# Reading the interface of a minibinder against an Asp23/Gls24 protein

We began with an 87-residue minibinder that rested its opening loop, a strand and two helices against its target, an Asp23/Gls24 family envelope stress response protein from Corynebacterium. Every structure and outcome here came from a computer prediction, and none was measured at the bench.

The target: MSTQITRPASSRPDRTVADRLAARLRGIPGVAGLHPGRFGEVALLYPRHRVVGLRHTPEVLEVHLVVDLSAARPLAEVAAEVRGVVTQELADAPPHLDIVFADATGGTP

The starting binder: PPGVWYFGGPGERLPFGPTKELMRAELEDPADRARHRELMRKLLAIPRRMFETFNSPEASLEEKLRLLAEWRKARDEALEFVRERQQ

Co-folded model of the target and the binder:
Amino acid sequence: MSTQITRPASSRPDRTVADRLAARLRGIPGVAGLHPGRFGEVALLYPRHRVVGLRHTPEVLEVHLVVDLSAARPLAEVAAEVRGVVTQELADAPPHLDIVFADATGGTP
Amino acid sequence: PPGVWYFGGPGERLPFGPTKELMRAELEDPADRARHRELMRKLLAIPRRMFETFNSPEASLEEKLRLLAEWRKARDEALEFVRERQQ
Repeated sequence: MSTQITRPASSRPDRTVADRLAARLRGIPGVAGLHPGRFGEVALLYPRHRVVGLRHTPEVLEVHLVVDLSAARPLAEVAAEVRGVVTQELADAPPHLDIVFADATGGTP
Repeated sequence: PPGVWYFGGPGERLPFGPTKELMRAELEDPADRARHRELMRKLLAIPRRMFETFNSPEASLEEKLRLLAEWRKARDEALEFVRERQQ
């Protein structure tokens, strides 16, 4: 019996899951892409591979996005779809999800 | 609600706010710390307008792009200031 409530530890997703998650996130209308952070620091790291725009700890999954303004979508709708995709793809996601709108673009060229 | 928000953790953060790294920059000189606070205050003011405008069905793409440019200018000014002083 635990004398203190502990939450289940979340581990970094498998590379295949991370790739699929990133691809689905990039497909959300209003998302121009995933953002690497100012110095490329926002990524999930695997042997000889990285998935840009995702950062994971046992407590938080961060999703960093570039907004496509030409899609004319409310940011709240984009955020809701991001949450949905994360929930579908990560059965053991961290308890917190940080959706970071890090930059935006006008969509052309 | 816990686990979902627009920026960096629980609470009501606006889209395009300064990153935690920029907000928490450590600067030695008191005058630099004062200027940093001013830059953060300026940078926090724009995201509220962006949130309202970007979510408005009546706002034109041109208006959104104008705000984006204003925000980028403020962001770049703050980042350059901090970068030069943390070397």

The binder's Val4, Phe7 and Phe16 made backbone hydrogen bonds to a target strand, at Leu97, Ile99 and Phe101 respectively. From the binder's second helix, Phe54 touched target Leu69, and from its third, Arg72 and Arg75 formed salt bridges with target Asp103. Each mutant was built on, and compared with, the best design so far, which we called the reference.

## Tryptophan in place of Pro15

Tryptophan in place of Pro15, in the binder's strand, was predicted to boost binding. Proline had rested against target Leu75 and Phe101. Tryptophan lay against target Asp98 and Val100 and made backbone hydrogen bonds to Ile99 and Phe101. The pose shifted, with binder Gly11 and Arg13 now bonding to target Leu97. Proline lacks a backbone NH, so replacing it plausibly let the strands pair more fully. This mutant became the reference.

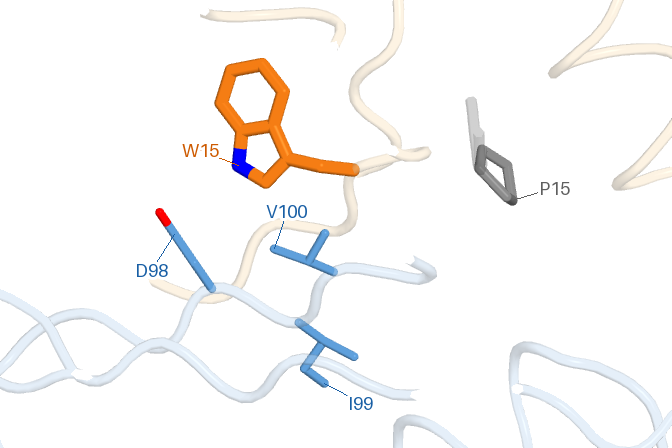
Tryptophan (orange) in place of Pro15 (gray, old binder overlaid on the new pose), with target Asp98, Ile99 and Val100 in blue. Throughout, dashed lines are the polar contacts of just the one model drawn; the text follows the consensus of the predictions, so the two can differ.

## Phenylalanine in place of Leu68

With phenylalanine in place of Leu68, in the third helix, the binder ranked worse. The ring kept leucine's contact with target Ala104 and also reached Asp103, which lost its salt bridge to binder Arg75. The extra bulk may have disturbed that charge pair.

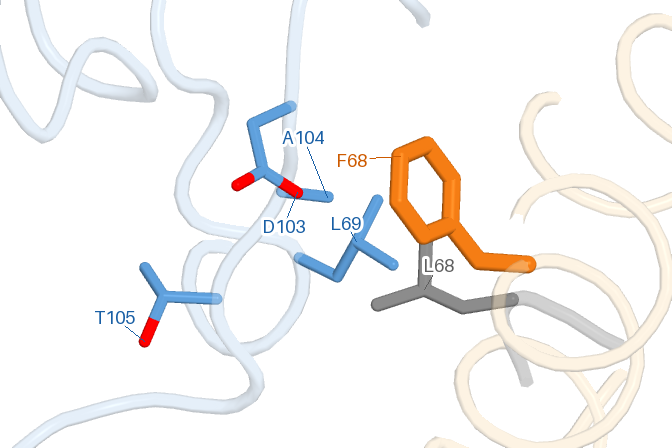
Phenylalanine in place of Leu68, with target Leu69, Asp103 and Ala104.

## Alanines in place of Arg13 and Leu14

Alanines in place of the strand's Arg13 and Leu14 were expected to reduce affinity. Arg13 had paired with the backbone of target Leu97 and Ile99 and formed a salt bridge with Asp98; its replacement held no lasting contact. In a shifted pose, position 14 traded contact with target Ile99 for a backbone bond to Phe101. The longer side chains perhaps kept the strands aligned, though we could not separate their roles.

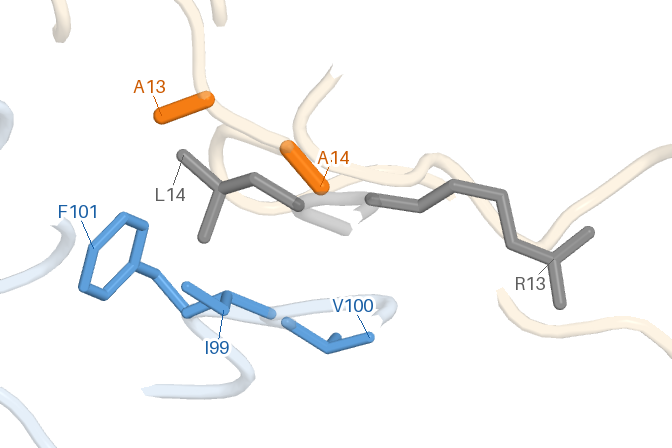
Alanines in place of Arg13 and Leu14, old binder overlaid, with target Ile99, Val100 and Phe101.

## Proline in place of Leu79

Proline in place of Leu79 made the binder far less likely to bind, by the model. Leucine had leaned on target Arg38, which proline only grazed, and binder Gly17 lost its backbone bond to target Phe101. Proline tends to break helices, so strain in the third helix may have spread across the interface.

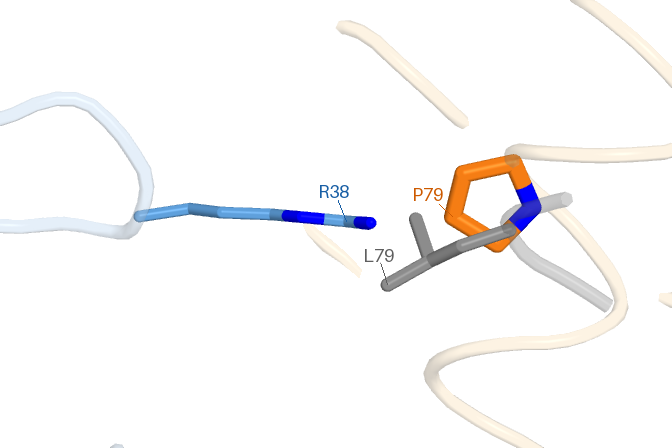
Proline in place of Leu79, with target Arg38.

## Valine in place of Trp71

The mutant with valine in place of Trp71, also in the third helix, was predicted to bind worse. Tryptophan had touched target Asp103, whereas valine found no regular partner. The pose moved, and binder Gly11 and Arg13 lost their bonds to target Leu97. The large ring probably helped seat the binder.

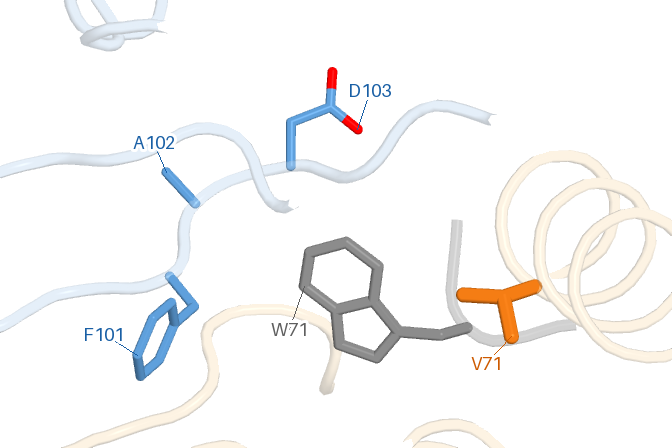
Valine in place of Trp71, with target Phe101, Ala102 and Asp103.

## Tyrosine in place of Lys64

Tyrosine in place of Lys64 ranked far worse. This third-helix lysine had only brushed target Leu69 and Ala72, yet the mutant could not be placed on the target with any certainty. A rigid ring may not have fitted, but we had no reliable contacts to check.

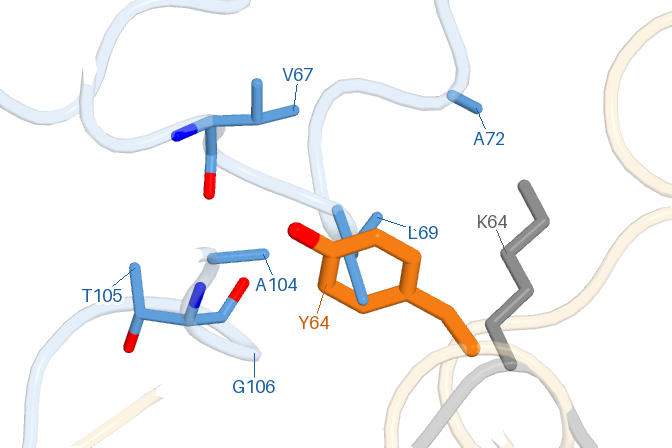
Tyrosine in place of Lys64, overlaid on the earlier pose, with target Val67, Leu69 and Ala72.

## Glutamate in place of Arg48

Glutamate in place of Arg48, in the second helix, was expected to enhance affinity greatly. Neither residue kept in touch with the target. Elsewhere, binder Phe7 reached target Leu97, while target Leu75 gained a contact with binder Leu14 and a backbone bond with binder Phe54. Reversing the charge may have helped the helix settle, though the contacts offered no direct explanation. This became the reference, carrying Trp15 and Glu48.

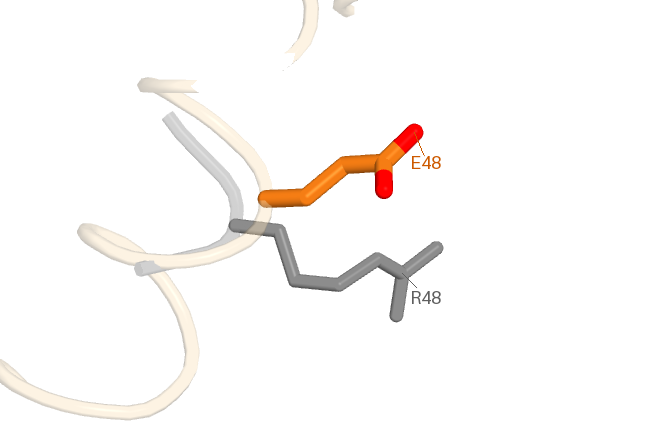
Glutamate in place of Arg48, with no target residue near enough to draw.

## Glutamine in place of Glu12

Glutamine in place of the strand's Glu12 was predicted to diminish binding sharply. Glutamate had formed a salt bridge with target Arg83; glutamine lay against target Ile99 instead. Binder Phe7 also left target Ala79, Leu97 and Ile99 for Leu75 and Ala76. That rearrangement may have mattered more than the missing charge itself.

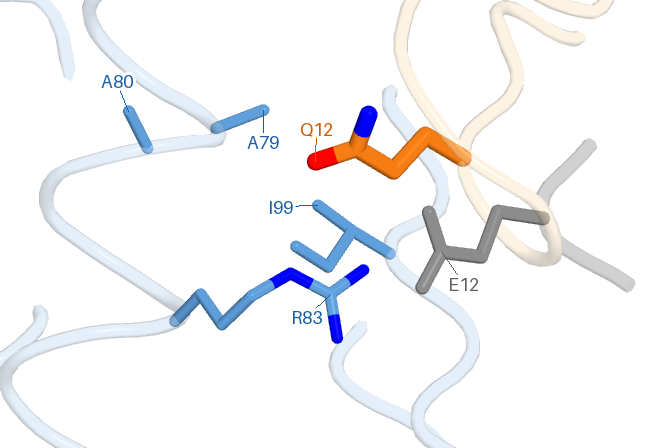
Glutamine in place of Glu12, old binder overlaid, with target Ala79, Arg83 and Ile99.

## Glutamine in place of Asn55

With glutamine in place of Asn55, in the second helix, the binder was predicted to bind much worse. Asparagine had hydrogen-bonded to the backbone of target Leu75 and Ala76. Glutamine merely rested on target Pro74, and neighbouring binder Phe54 lost its backbone bond too. One extra methylene apparently carried the amide past its partners.

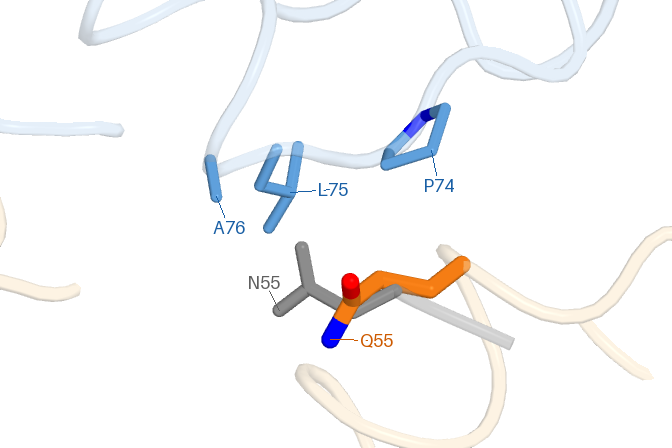
Glutamine in place of Asn55, with target Pro74, Leu75 and Ala76.

## Phenylalanine in place of Arg13, glutamine in place of Phe54

Phenylalanine in place of Arg13, together with glutamine in place of Phe54, ranked worse. On the strand, position 13 gave up its backbone bonds and its salt bridge to target Asp98, and only skimmed Ile99. On the second helix, Gln54 stayed against target Leu69 and Leu75, lost Phe101, and bonded to the backbone of Arg73 instead of Leu75. Either mutation could have been responsible.

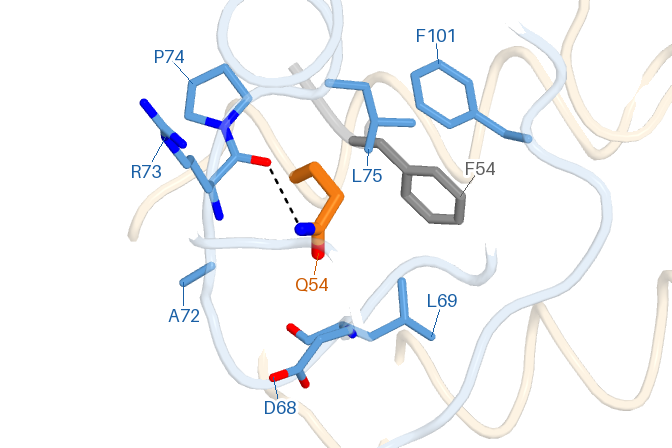
Glutamine in place of Phe54, with target Leu69, Arg73, Leu75 and Phe101.

## Tyrosine in place of Trp5

By the model, tyrosine in place of Trp5 left the binder much less likely to bind. Neither ring, out in the opening loop, had a persistent target contact, but binder Phe7 came away from target Ala79, Leu97 and Ile99. Tryptophan may have supported the loop shape that positioned Phe7.

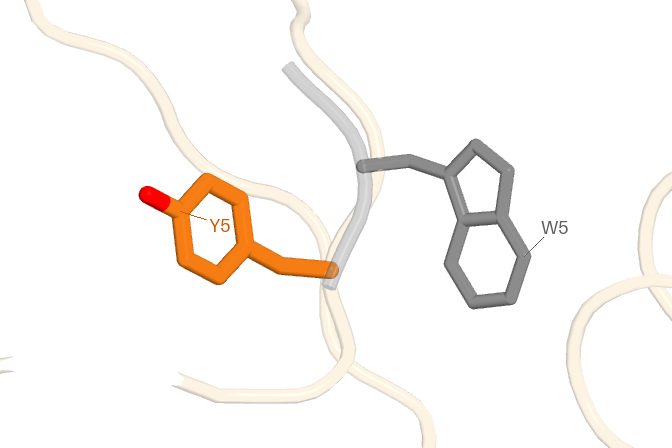
Tyrosine in place of Trp5, with no target residue within drawing range.

## Glutamine in place of Lys20

Glutamine in place of Lys20, in the first helix, was expected to reduce affinity substantially. Lysine's salt bridge to target Asp98 vanished, and glutamine found nothing to replace it. The pose shifted, and binder Trp15 lost a hydrogen bond to that same aspartate. A positive charge here seemed to help anchor the binder.

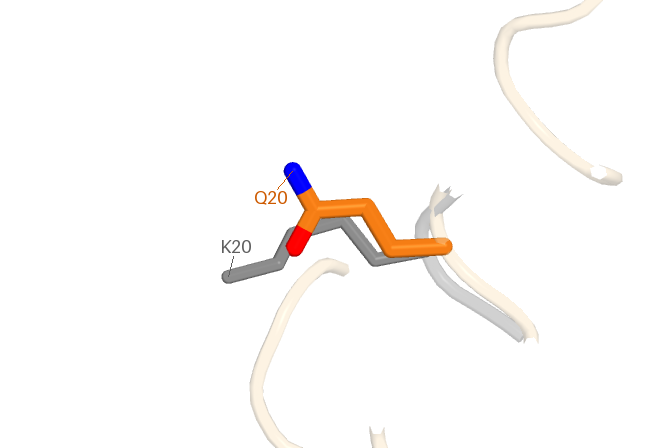
Glutamine in place of Lys20, old binder overlaid, with no target residue close enough to show.

## Glutamine in place of Glu12, aspartate in place of Pro47

Combining glutamine in place of Glu12 with aspartate in place of Pro47 was predicted to boost binding. This time Gln12 stayed against target Arg83, with a hydrogen bond replacing the salt bridge. Position 47, in the second helix, had no stable target contact before or after. Farther away, binder Asp76 gained a salt bridge to target Arg38, and the binder's own Arg83 met target Phe39.

Since Gln12 alone had ranked far worse, Asp47 evidently made the difference in this pairing, perhaps by changing how the helices sat, though it was never tried alone. Both mutations joined the reference.

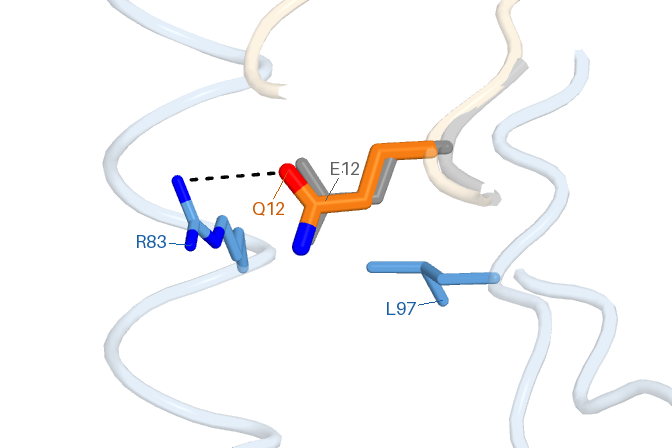
Glutamine in place of Glu12, with target Arg83 and Leu97.

## Aspartate in place of Asn55

Aspartate in place of Asn55 ranked worse. It kept the bonds to the backbone of target Leu75 and Ala76, while its other contact moved from Leu75 to Pro74. Binder Leu14, however, left target Leu75 and Ile99 for Phe101, which binder Met50 no longer touched. The length seemed to suit the site, but the charge may have unsettled its hydrophobic surroundings.

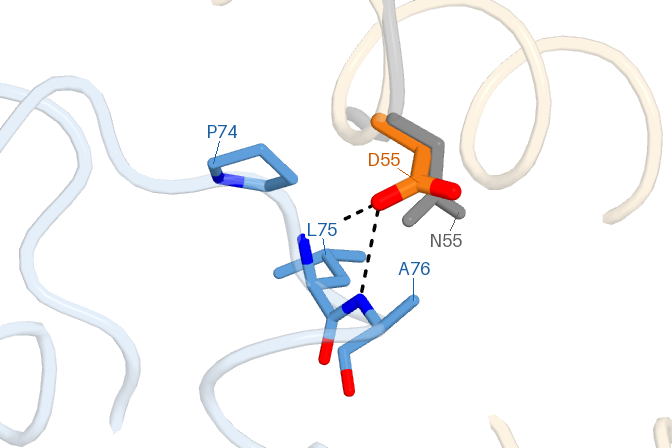
Aspartate in place of Asn55, with target Pro74, Leu75 and Ala76.

## Arginine in place of Leu61

Arginine in place of Leu61, in the third helix, left predicted binding about the same. Leucine had touched target Leu69 and Ser70; arginine bonded to the backbone of target Gly106, while binder Leu65 picked up target Leu69. The exchanges apparently balanced, and the reference kept its leucine.

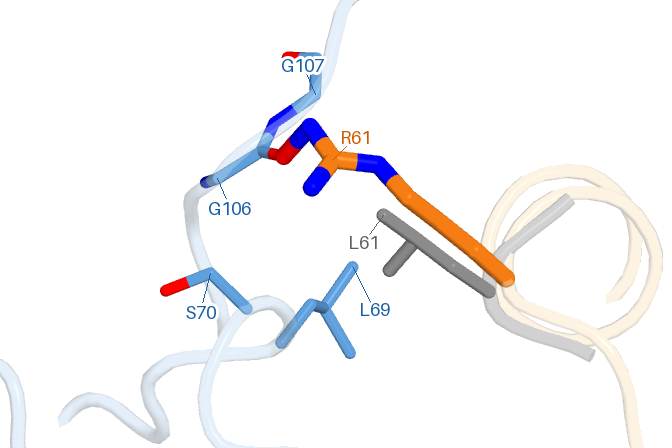
Arginine in place of Leu61, with target Leu69, Ser70 and Gly106.

## Proline in place of Trp15

With proline back in place of Trp15, the mutant was predicted to bind far worse. Tryptophan's contact with target Asp98 and its backbone bonds to Ile99 and Phe101 disappeared, and proline gained no steady hold. The pose shifted, parting binder Gly11 from target Leu97. This again suggested that proline interrupted strand pairing, although losing the large ring could also have counted.

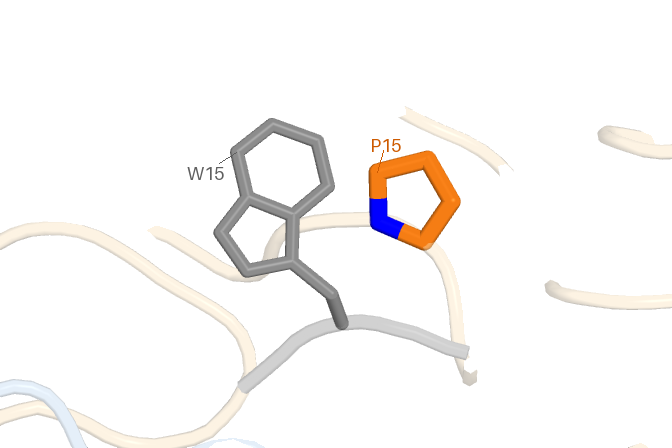
Proline in place of Trp15, old binder overlaid, with no target residue near enough to appear.

## The resulting design and what the predictions favored

The best design carried Gln12, Trp15, Asp47 and Glu48. It ranked far better than the start, and its interface was predicted with confidence.

Its sequence: PPGVWYFGGPGQRLWFGPTKELMRAELEDPADRARHRELMRKLLAIDERMFETFNSPEASLEEKLRLLAEWRKARDEALEFVRERQQ

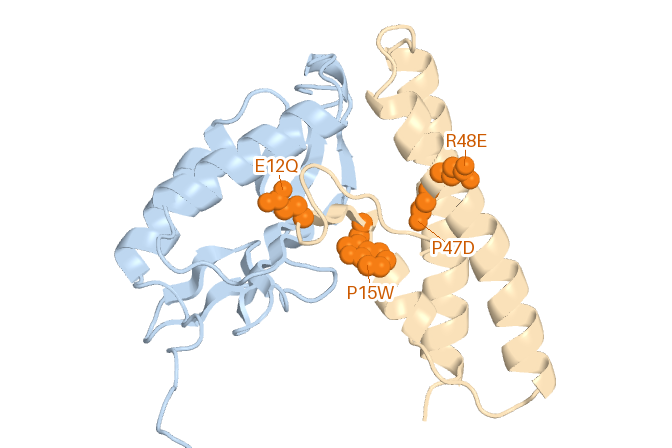
The whole final complex, with the target pale blue, the binder pale orange and the side chains changed from the start as orange spheres.

So what did this target want? The predictions favored a binder whose backbone, at positions 11, 13, 15 and 17, paired with target Leu97, Ile99 and Phe101, with tryptophan preferred over proline at 15. Positive binder side chains met the target's aspartates: Arg13 and Lys20 at Asp98, and Arg72 and Arg75 at Asp103. A polar residue at binder position 12 did well when it stayed with target Arg83.

They also favored large hydrophobic side chains at binder positions 7, 14, 54 and 71, covering the target's patch of Leu75, Ile99 and Phe101, and a short, neutral amide at binder position 55. Away from direct contact, they preferred tryptophan at 5, glutamate at 48 and, alongside Gln12, aspartate at 47. The binder changes to avoid, by these predictions, were proline at 15 or 79, aromatic rings at 64 or 68, a longer or charged residue at 55, and loss of the positive charge at 20.